The binder covers a patch of an actinomycete ester cyclase made up of the N-terminal segment, a neighboring loop, the face of a strand and a helix near the C-terminus. It is a nanobody, numbered here sequentially rather than by an antibody scheme.

Target sequence: MKQPNGVAQIGEFRRAVPDYDVVHEDFVVGEDRVAVRNTVSGTHQGAFLGFEPTGRRITMRTLDIHQVRDGRIVATWHLEDYGGLLAQLSAPAGAAVPGAWA

Starting nanobody: QVQLQESGGGLVQAGSSLRLACAATGSGFSIILAGWYRQAPGKQRGMVAIILSNGRPFYADSVKGRFTISRDNAKNTVYLQMNSLKPEDTATYYCHALAQFSGEYGLRPYFYWGQGTQVTVSS

All structures and binding outcomes below are computed, not measured. Each design makes substitutions in the baseline, the best nanobody so far, and is compared with it.

## Design 1

Problem: CDR3 Pro109 rests against target Gln9, and their backbones share a hydrogen bond. Which way does P109L shift predicted affinity?

Solution: Sharply downward. The model cannot place the variant reliably. A branched, greasy side chain may suit this polar spot poorly.

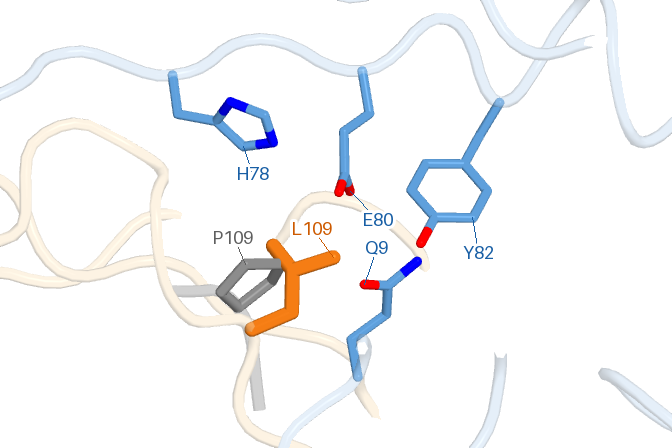
P109L, overlaid on the baseline pose near target Gln9 and Glu80, with the old side chain gray, the new one orange and target residues blue. Only one of the repeated predictions is pictured each time, with dashes for its possible hydrogen bonds; the text goes by what most predictions agree on, which may be fewer bonds.

## Design 2

Problem: CDR2 Ile50 touches target Leu86, while CDR3 Leu98 touches target Gln9 and Tyr82. Is I50L/L98I predicted to be the better binder?

Solution: No, it is predicted worse, with no dependable pose. Both substitutions keep size and hydrophobicity, so shape probably matters at one site or both.

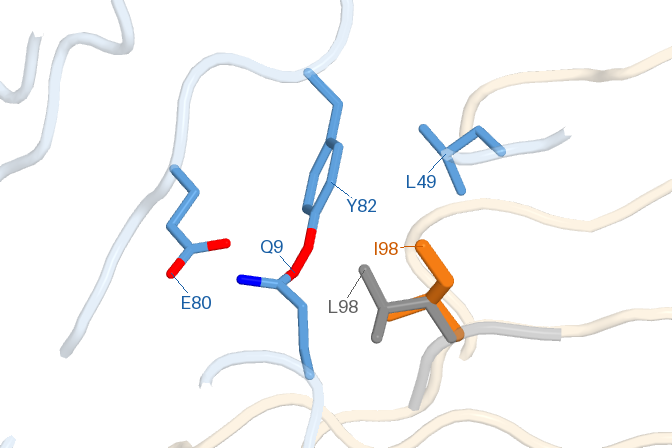
L98I beside target Gln9, Leu49 and Tyr82.

## Design 3

Problem: In CDR3, Tyr110 lies along target Gly6, Val7 and Ala8. Binder Phe111 hydrogen-bonds backbone to backbone with target Val7 and nestles among Gln9, Glu12, Phe48 and Leu49. How should Y110H/F111W rank against the baseline?

Solution: Far below it in predicted binding, without a settled pose. Tryptophan may crowd the site, or histidine may cover too little surface.

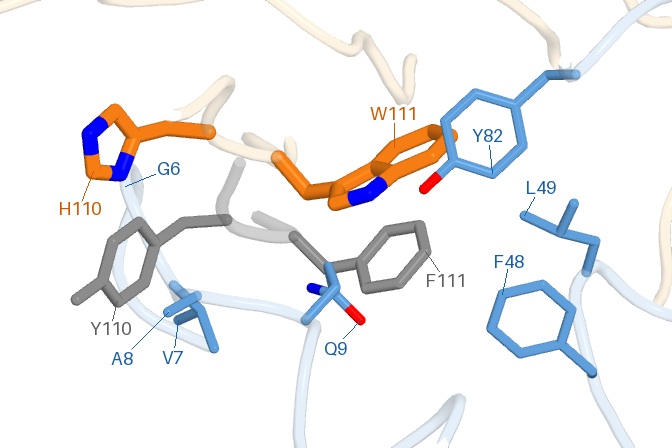
Y110H/F111W near target Val7, Phe48 and Leu49.

## Design 4

Problem: Binder Ile50 leans on Leu86 in the target helix. Which way does I50L alone move predicted affinity?

Solution: Neither way, so the baseline stays. Leucine keeps the Leu86 contact, suggesting that either isomer serves and that L98I is the likelier cause of the loss in design 2.

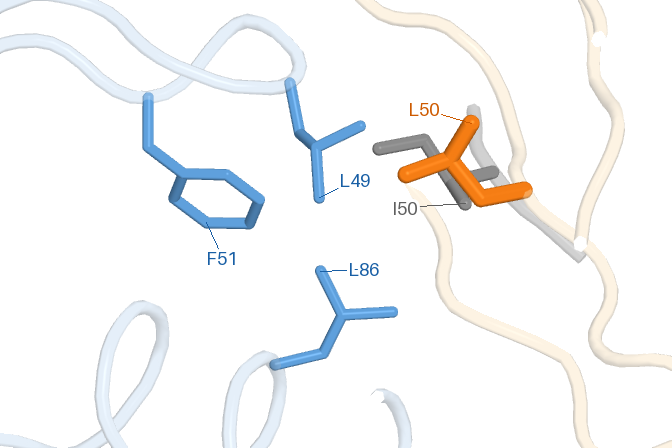
I50L beside target Leu49, Phe51 and Leu86.

## Design 5

Problem: CDR3 Tyr112 sits against target Gly6. Is Y112R predicted to bind better?

Solution: No, far worse, and its placement is uncertain. Glycine leaves the backbone exposed, and a flat ring plausibly covers it better than a flexible, charged chain.

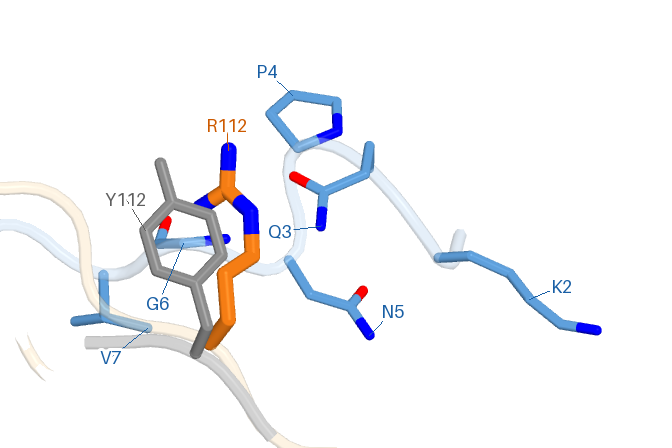
Y112R, overlaid on the baseline pose near target Gln3, Asn5 and Gly6.

## Design 6

Problem: Binder Leu98 contacts target Gln9 and Tyr82. CDR3 Gln100 touches target His78 and hydrogen-bonds to its backbone. Where does L98T/Q100F rank?

Solution: Far below the baseline in predicted binding, with no credible pose. Threonine offers less hydrophobic surface and phenylalanine's side chain cannot form that hydrogen bond; either could be responsible.

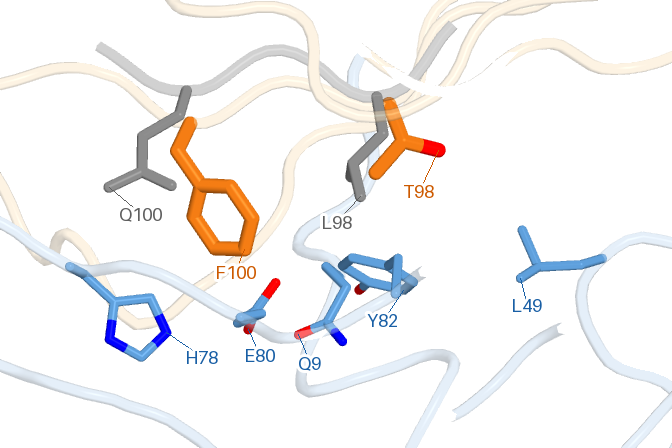
L98T/Q100F, overlaid on the baseline pose near target Gln9, His78 and Tyr82.

## Design 7

Problem: Binder Tyr110 covers target Gly6 to Ala8, and binder Phe111 reaches target Phe48 and Leu49. In which direction does Y110F/F111L shift predicted affinity?

Solution: Steeply downward, leaving the pose unresolved. One position loses a hydroxyl and the other an aromatic ring, and their effects cannot be separated.

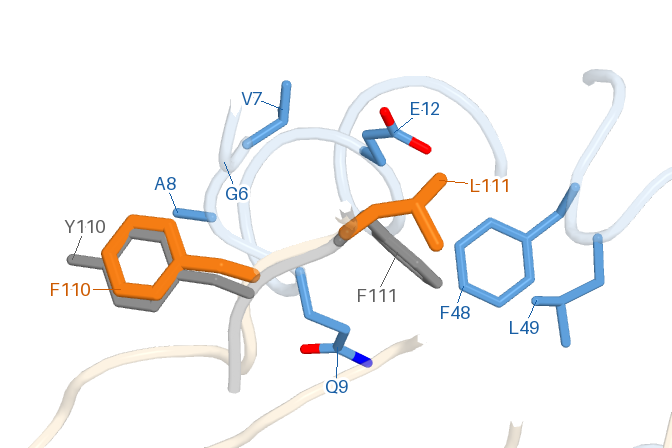
Y110F/F111L, overlaid on the baseline pose near target Val7, Phe48 and Leu49.

## Design 8

Problem: Binder Phe111 sits among target Gln9, Glu12, Phe48 and Leu49, while binder Tyr112 meets target Gly6. Is F111Y/Y112R the better predicted binder?

Solution: No, it is predicted worse and lacks a reliable pose. Y112R alone already fares badly, so this says little about tyrosine at 111.

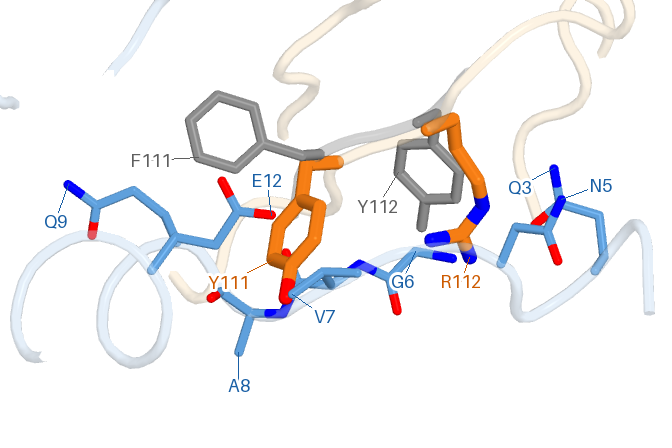
F111Y/Y112R, overlaid on the baseline pose near target Gly6, Val7 and Glu12.

## Design 9

Problem: Binder Pro109 pairs with target Gln9, and binder Tyr112 touches target Gly6. How does P109V/Y112F compare with the baseline?

Solution: It is predicted to bind far worse, with no settled placement. Valine may share leucine's difficulty at 109, though the hydroxyl missing from 112 could also matter.

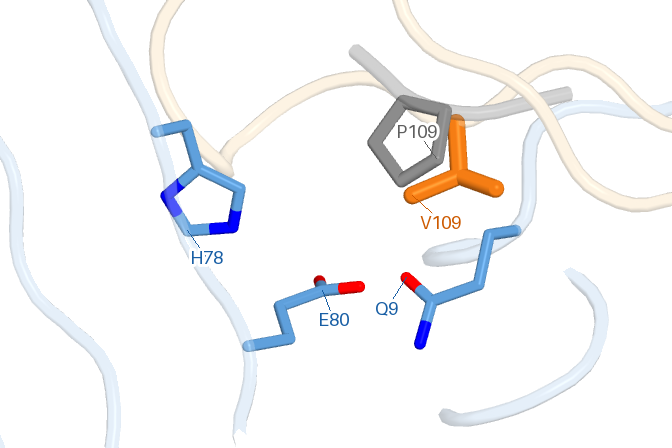
P109V, overlaid on the baseline pose near target Gln9, His78 and Glu80.

## Design 10

Problem: CDR3 Ser102 and Arg108 make no lasting contact with the target. Which way does S102R/R108Y move predicted affinity?

Solution: Upward, and this becomes the baseline. Binder Tyr108 lies on target Thr76 and His78, while Arg102 finds no steady partner. Binder Gln100 stops packing against His78. A ring covering the strand is a plausible benefit, but neither substitution is tested alone.

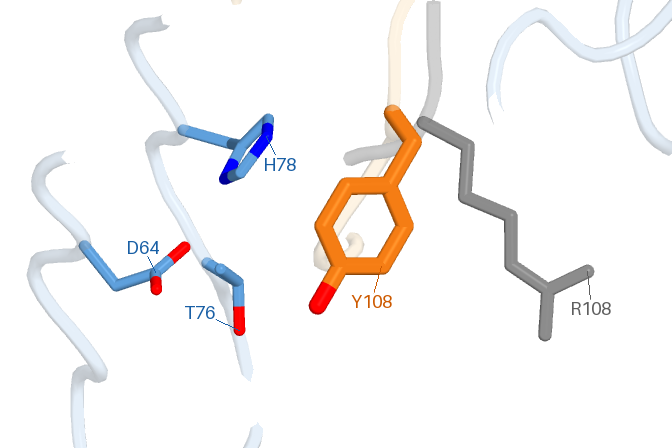
R108Y beside target Asp64, Thr76 and His78.

## Design 11

Problem: CDR3 Glu104 now forms a salt bridge with target Arg69 and a backbone hydrogen bond with target Ala75. Binder Tyr110 covers target Pro4 and Gly6 to Ala8. Is E104D/Y110D predicted to improve binding?

Solution: No, it is predicted far worse, and no dependable pose emerges. Aspartate may fall short of Arg69 at 104, and at 110 it replaces a broad ring with a charge against largely nonpolar residues.

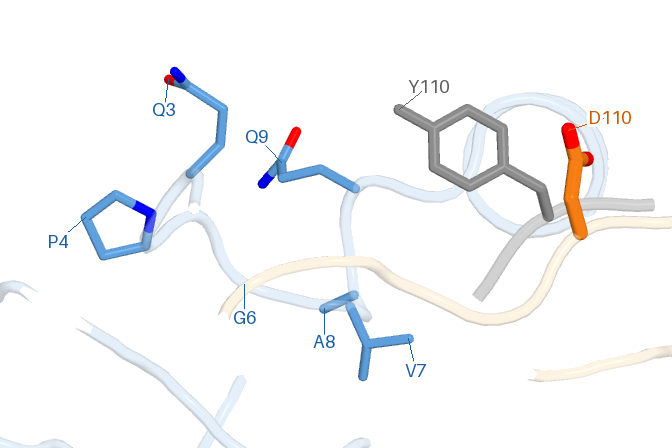
Y110D beside target Pro4, Gly6, Val7 and Ala8.

## Design 12

Problem: Binder Ile50 contacts target Leu86. Where does I50F rank against the baseline?

Solution: Far below in predicted binding, with its placement in doubt. Since leucine is tolerated, the rigid, larger ring probably overfills a space suited to an aliphatic side chain.

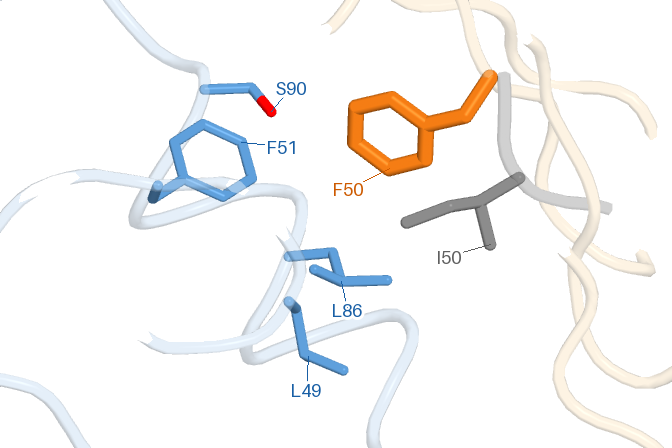
I50F near target Phe51, Leu86 and Ser90.

## Design 13

Problem: CDR3 Tyr105 touches target Met1. How does Y105K shift predicted affinity?

Solution: Downward, so the baseline stays. Lysine gives up the Met1 contact and lands near target Arg72, where the positive charges likely repel.

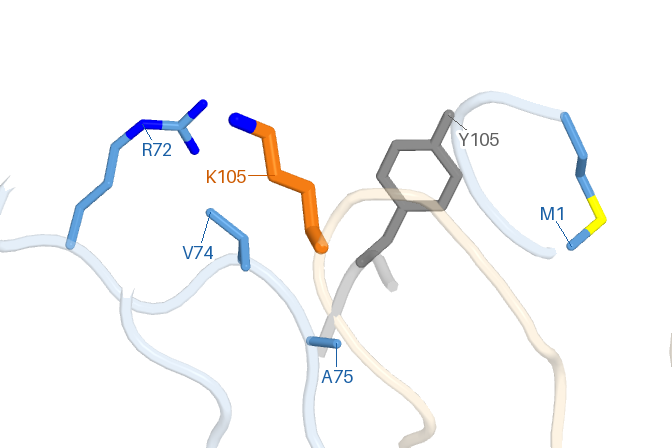
Y105K near target Met1 and Arg72.

## Design 14

Problem: Binder Pro109 still rests on target Gln9 and hydrogen-bonds with its backbone. Is P109E the better predicted binder?

Solution: Yes, predicted better, and it becomes the baseline. Glu109 keeps the backbone bond, although it approaches the like charge of target Glu80. Binder Phe101 gains contact with target Gln3, binder Tyr112 hydrogen-bonds to Gln3, and binder Tyr108 leaves target His78. The local contacts do not explain the gain; the loop may settle more favorably with a flexible, polar residue here.

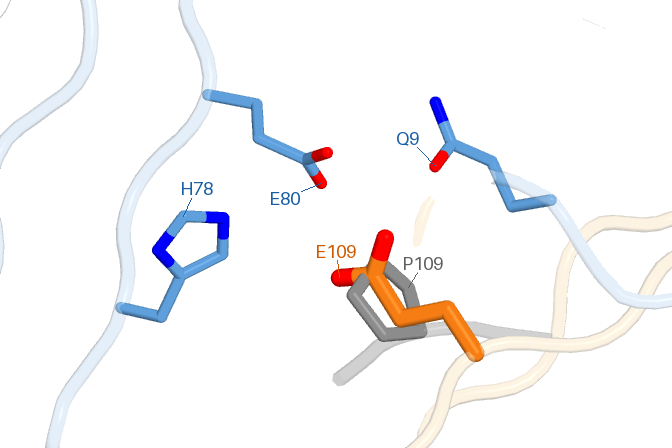
P109E beside target Gln9, His78 and Glu80.

## Design 15

Problem: CDR3 Phe101 touches target Met1 and Gln3. How should F101L be ranked?

Solution: Level with the baseline in predicted binding, and it is not adopted. Leucine makes no persistent contact, so the ring's hold on the target's tip apparently contributes little.

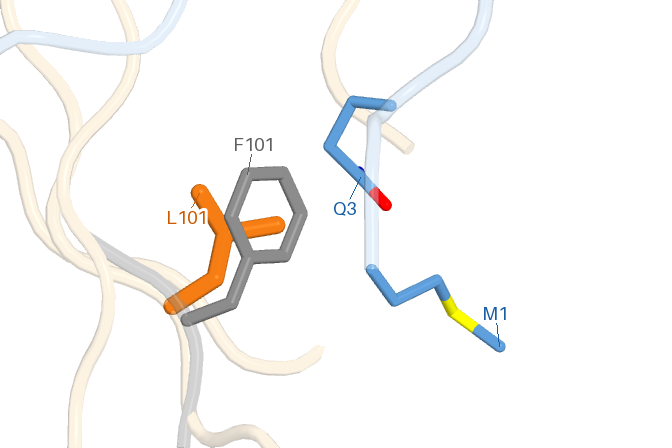
F101L near target Met1 and Gln3.

## Design 16

Problem: CDR3 Leu107 lies across target Thr76, Trp77 and His78. In which direction does L107F move predicted affinity?

Solution: Upward, giving a new baseline. Phe107 contacts only His78 in this model. Its flat ring may fit against the histidine better, making up for the narrower coverage.

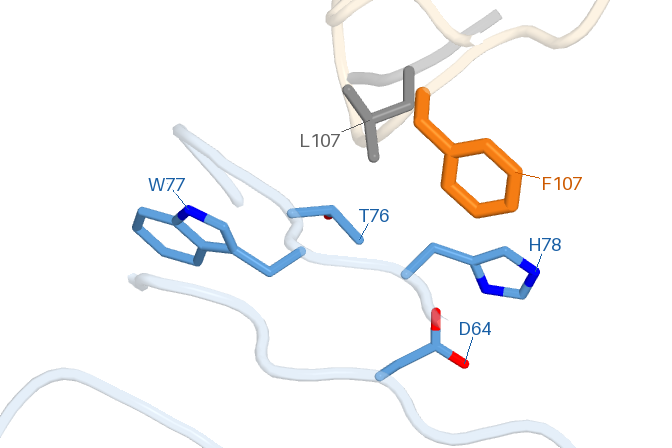
L107F beside target Thr76, Trp77 and His78.

## Design 17

Problem: Binder Phe101 touches target Gln3. Binder Tyr112 hydrogen-bonds to Gln3 and covers target Asn5 and Gly6. Is F101L/Y112S predicted to bind better?

Solution: No, far worse, without a trustworthy pose. F101L is neutral on the previous baseline, which points to Y112S. Serine keeps a hydroxyl but lacks tyrosine's reach and flat surface.

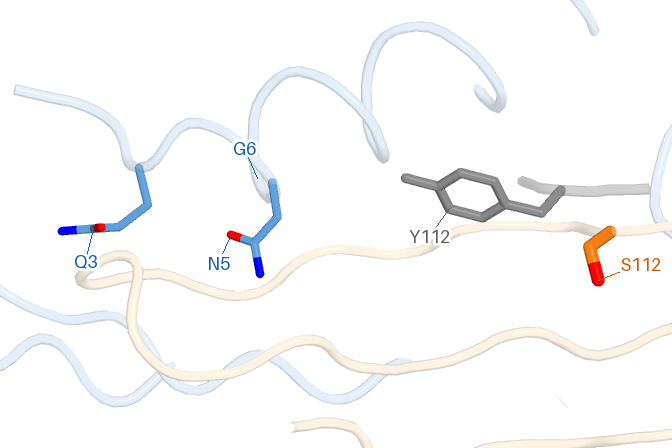
Y112S near target Gln3, Asn5 and Gly6.

## Design 18

Problem: CDR2 Leu52 contacts target Tyr82, and binder Tyr105 now only grazes target Arg72, Ile73 and Thr76. Where does L52T/Y105E rank?

Solution: Above the baseline in predicted binding, and it is kept. Thr52 brushes target Tyr82, Gly83 and Leu86, while Glu105 skims target Ile73 and Val74. Binder Arg56 gains contact with target Gly83, and binder Phe58 with target Ala87. Smaller threonine may let CDR2 approach the helix, and glutamate may suit the vicinity of Arg72, but their contributions cannot be separated.

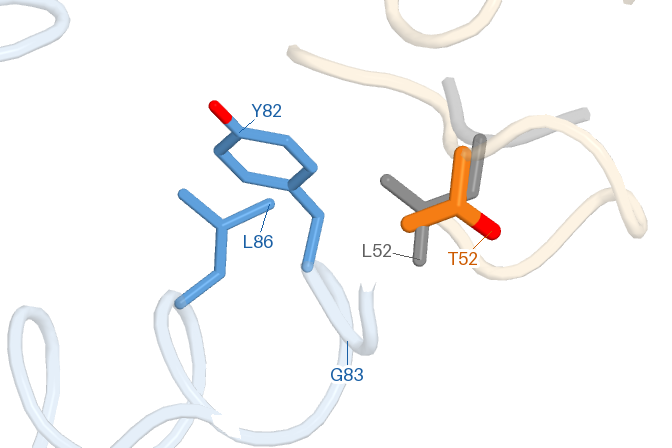
L52T beside target Tyr82, Gly83 and Leu86.

## The resulting nanobody

Design 18 is the best overall, carrying L52T/S102R/Y105E/L107F/R108Y/P109E. It is predicted to bind far better than the starting nanobody, with a confidently modelled interface.

Final nanobody: QVQLQESGGGLVQAGSSLRLACAATGSGFSIILAGWYRQAPGKQRGMVAIITSNGRPFYADSVKGRFTISRDNAKNTVYLQMNSLKPEDTATYYCHALAQFRGEEGFYEYFYWGQGTQVTVSS

Some contacts shift along the way: in this model, binder Arg102 touches target Trp77, Tyr108 touches target Met1, and Phe107 spans target Thr76 and His78.

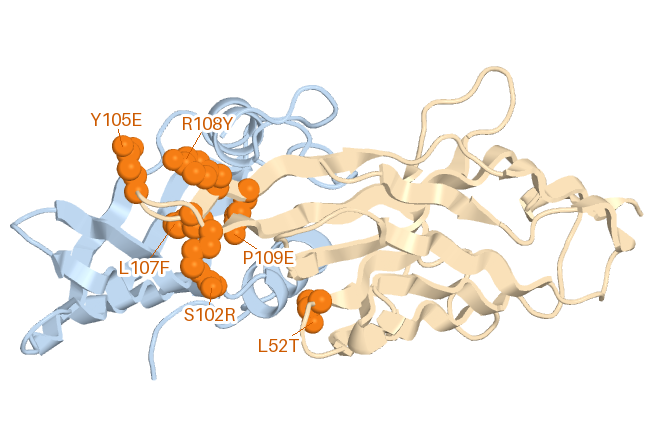
The final complex, with the target pale blue, the binder pale orange and side chains that differ from the start as orange spheres.

## What the target wants

The predictions favor a CDR3 that runs along the target's N-terminal segment, with backbone hydrogen bonds from binder positions 109 and 111 to target Gln9 and Val7. Tyr110, Phe111 and Tyr112 are best retained: every design altering them fares worse, although only 112 is changed alone. At 109, glutamate is favored over proline, while designs with leucine or valine fare badly.

On the target strand, the models prefer phenylalanine at binder 107 against His78 and keep the hydrogen bond from binder Gln100. Tyr108 and Arg102 are supported only as a pair. Binder 101 accepts leucine as well as phenylalanine.

Target Leu49, Phe51, Tyr82 and Leu86 call for hydrophobic partners, supplied by binder Ile32, Leu33, Tyr37, Met47, Ile50, Phe58 and Leu98, with Tyr37 also bonding to the Leu49 backbone. The predictions favor keeping leucine at 98 and using isoleucine or leucine at 50. Thr52 and Glu105 are favored together.

The main things to avoid, by these predictions, are phenylalanine at binder 50, a positive charge at 105 near target Arg72, and loss of the aromatic rings from 110 to 112.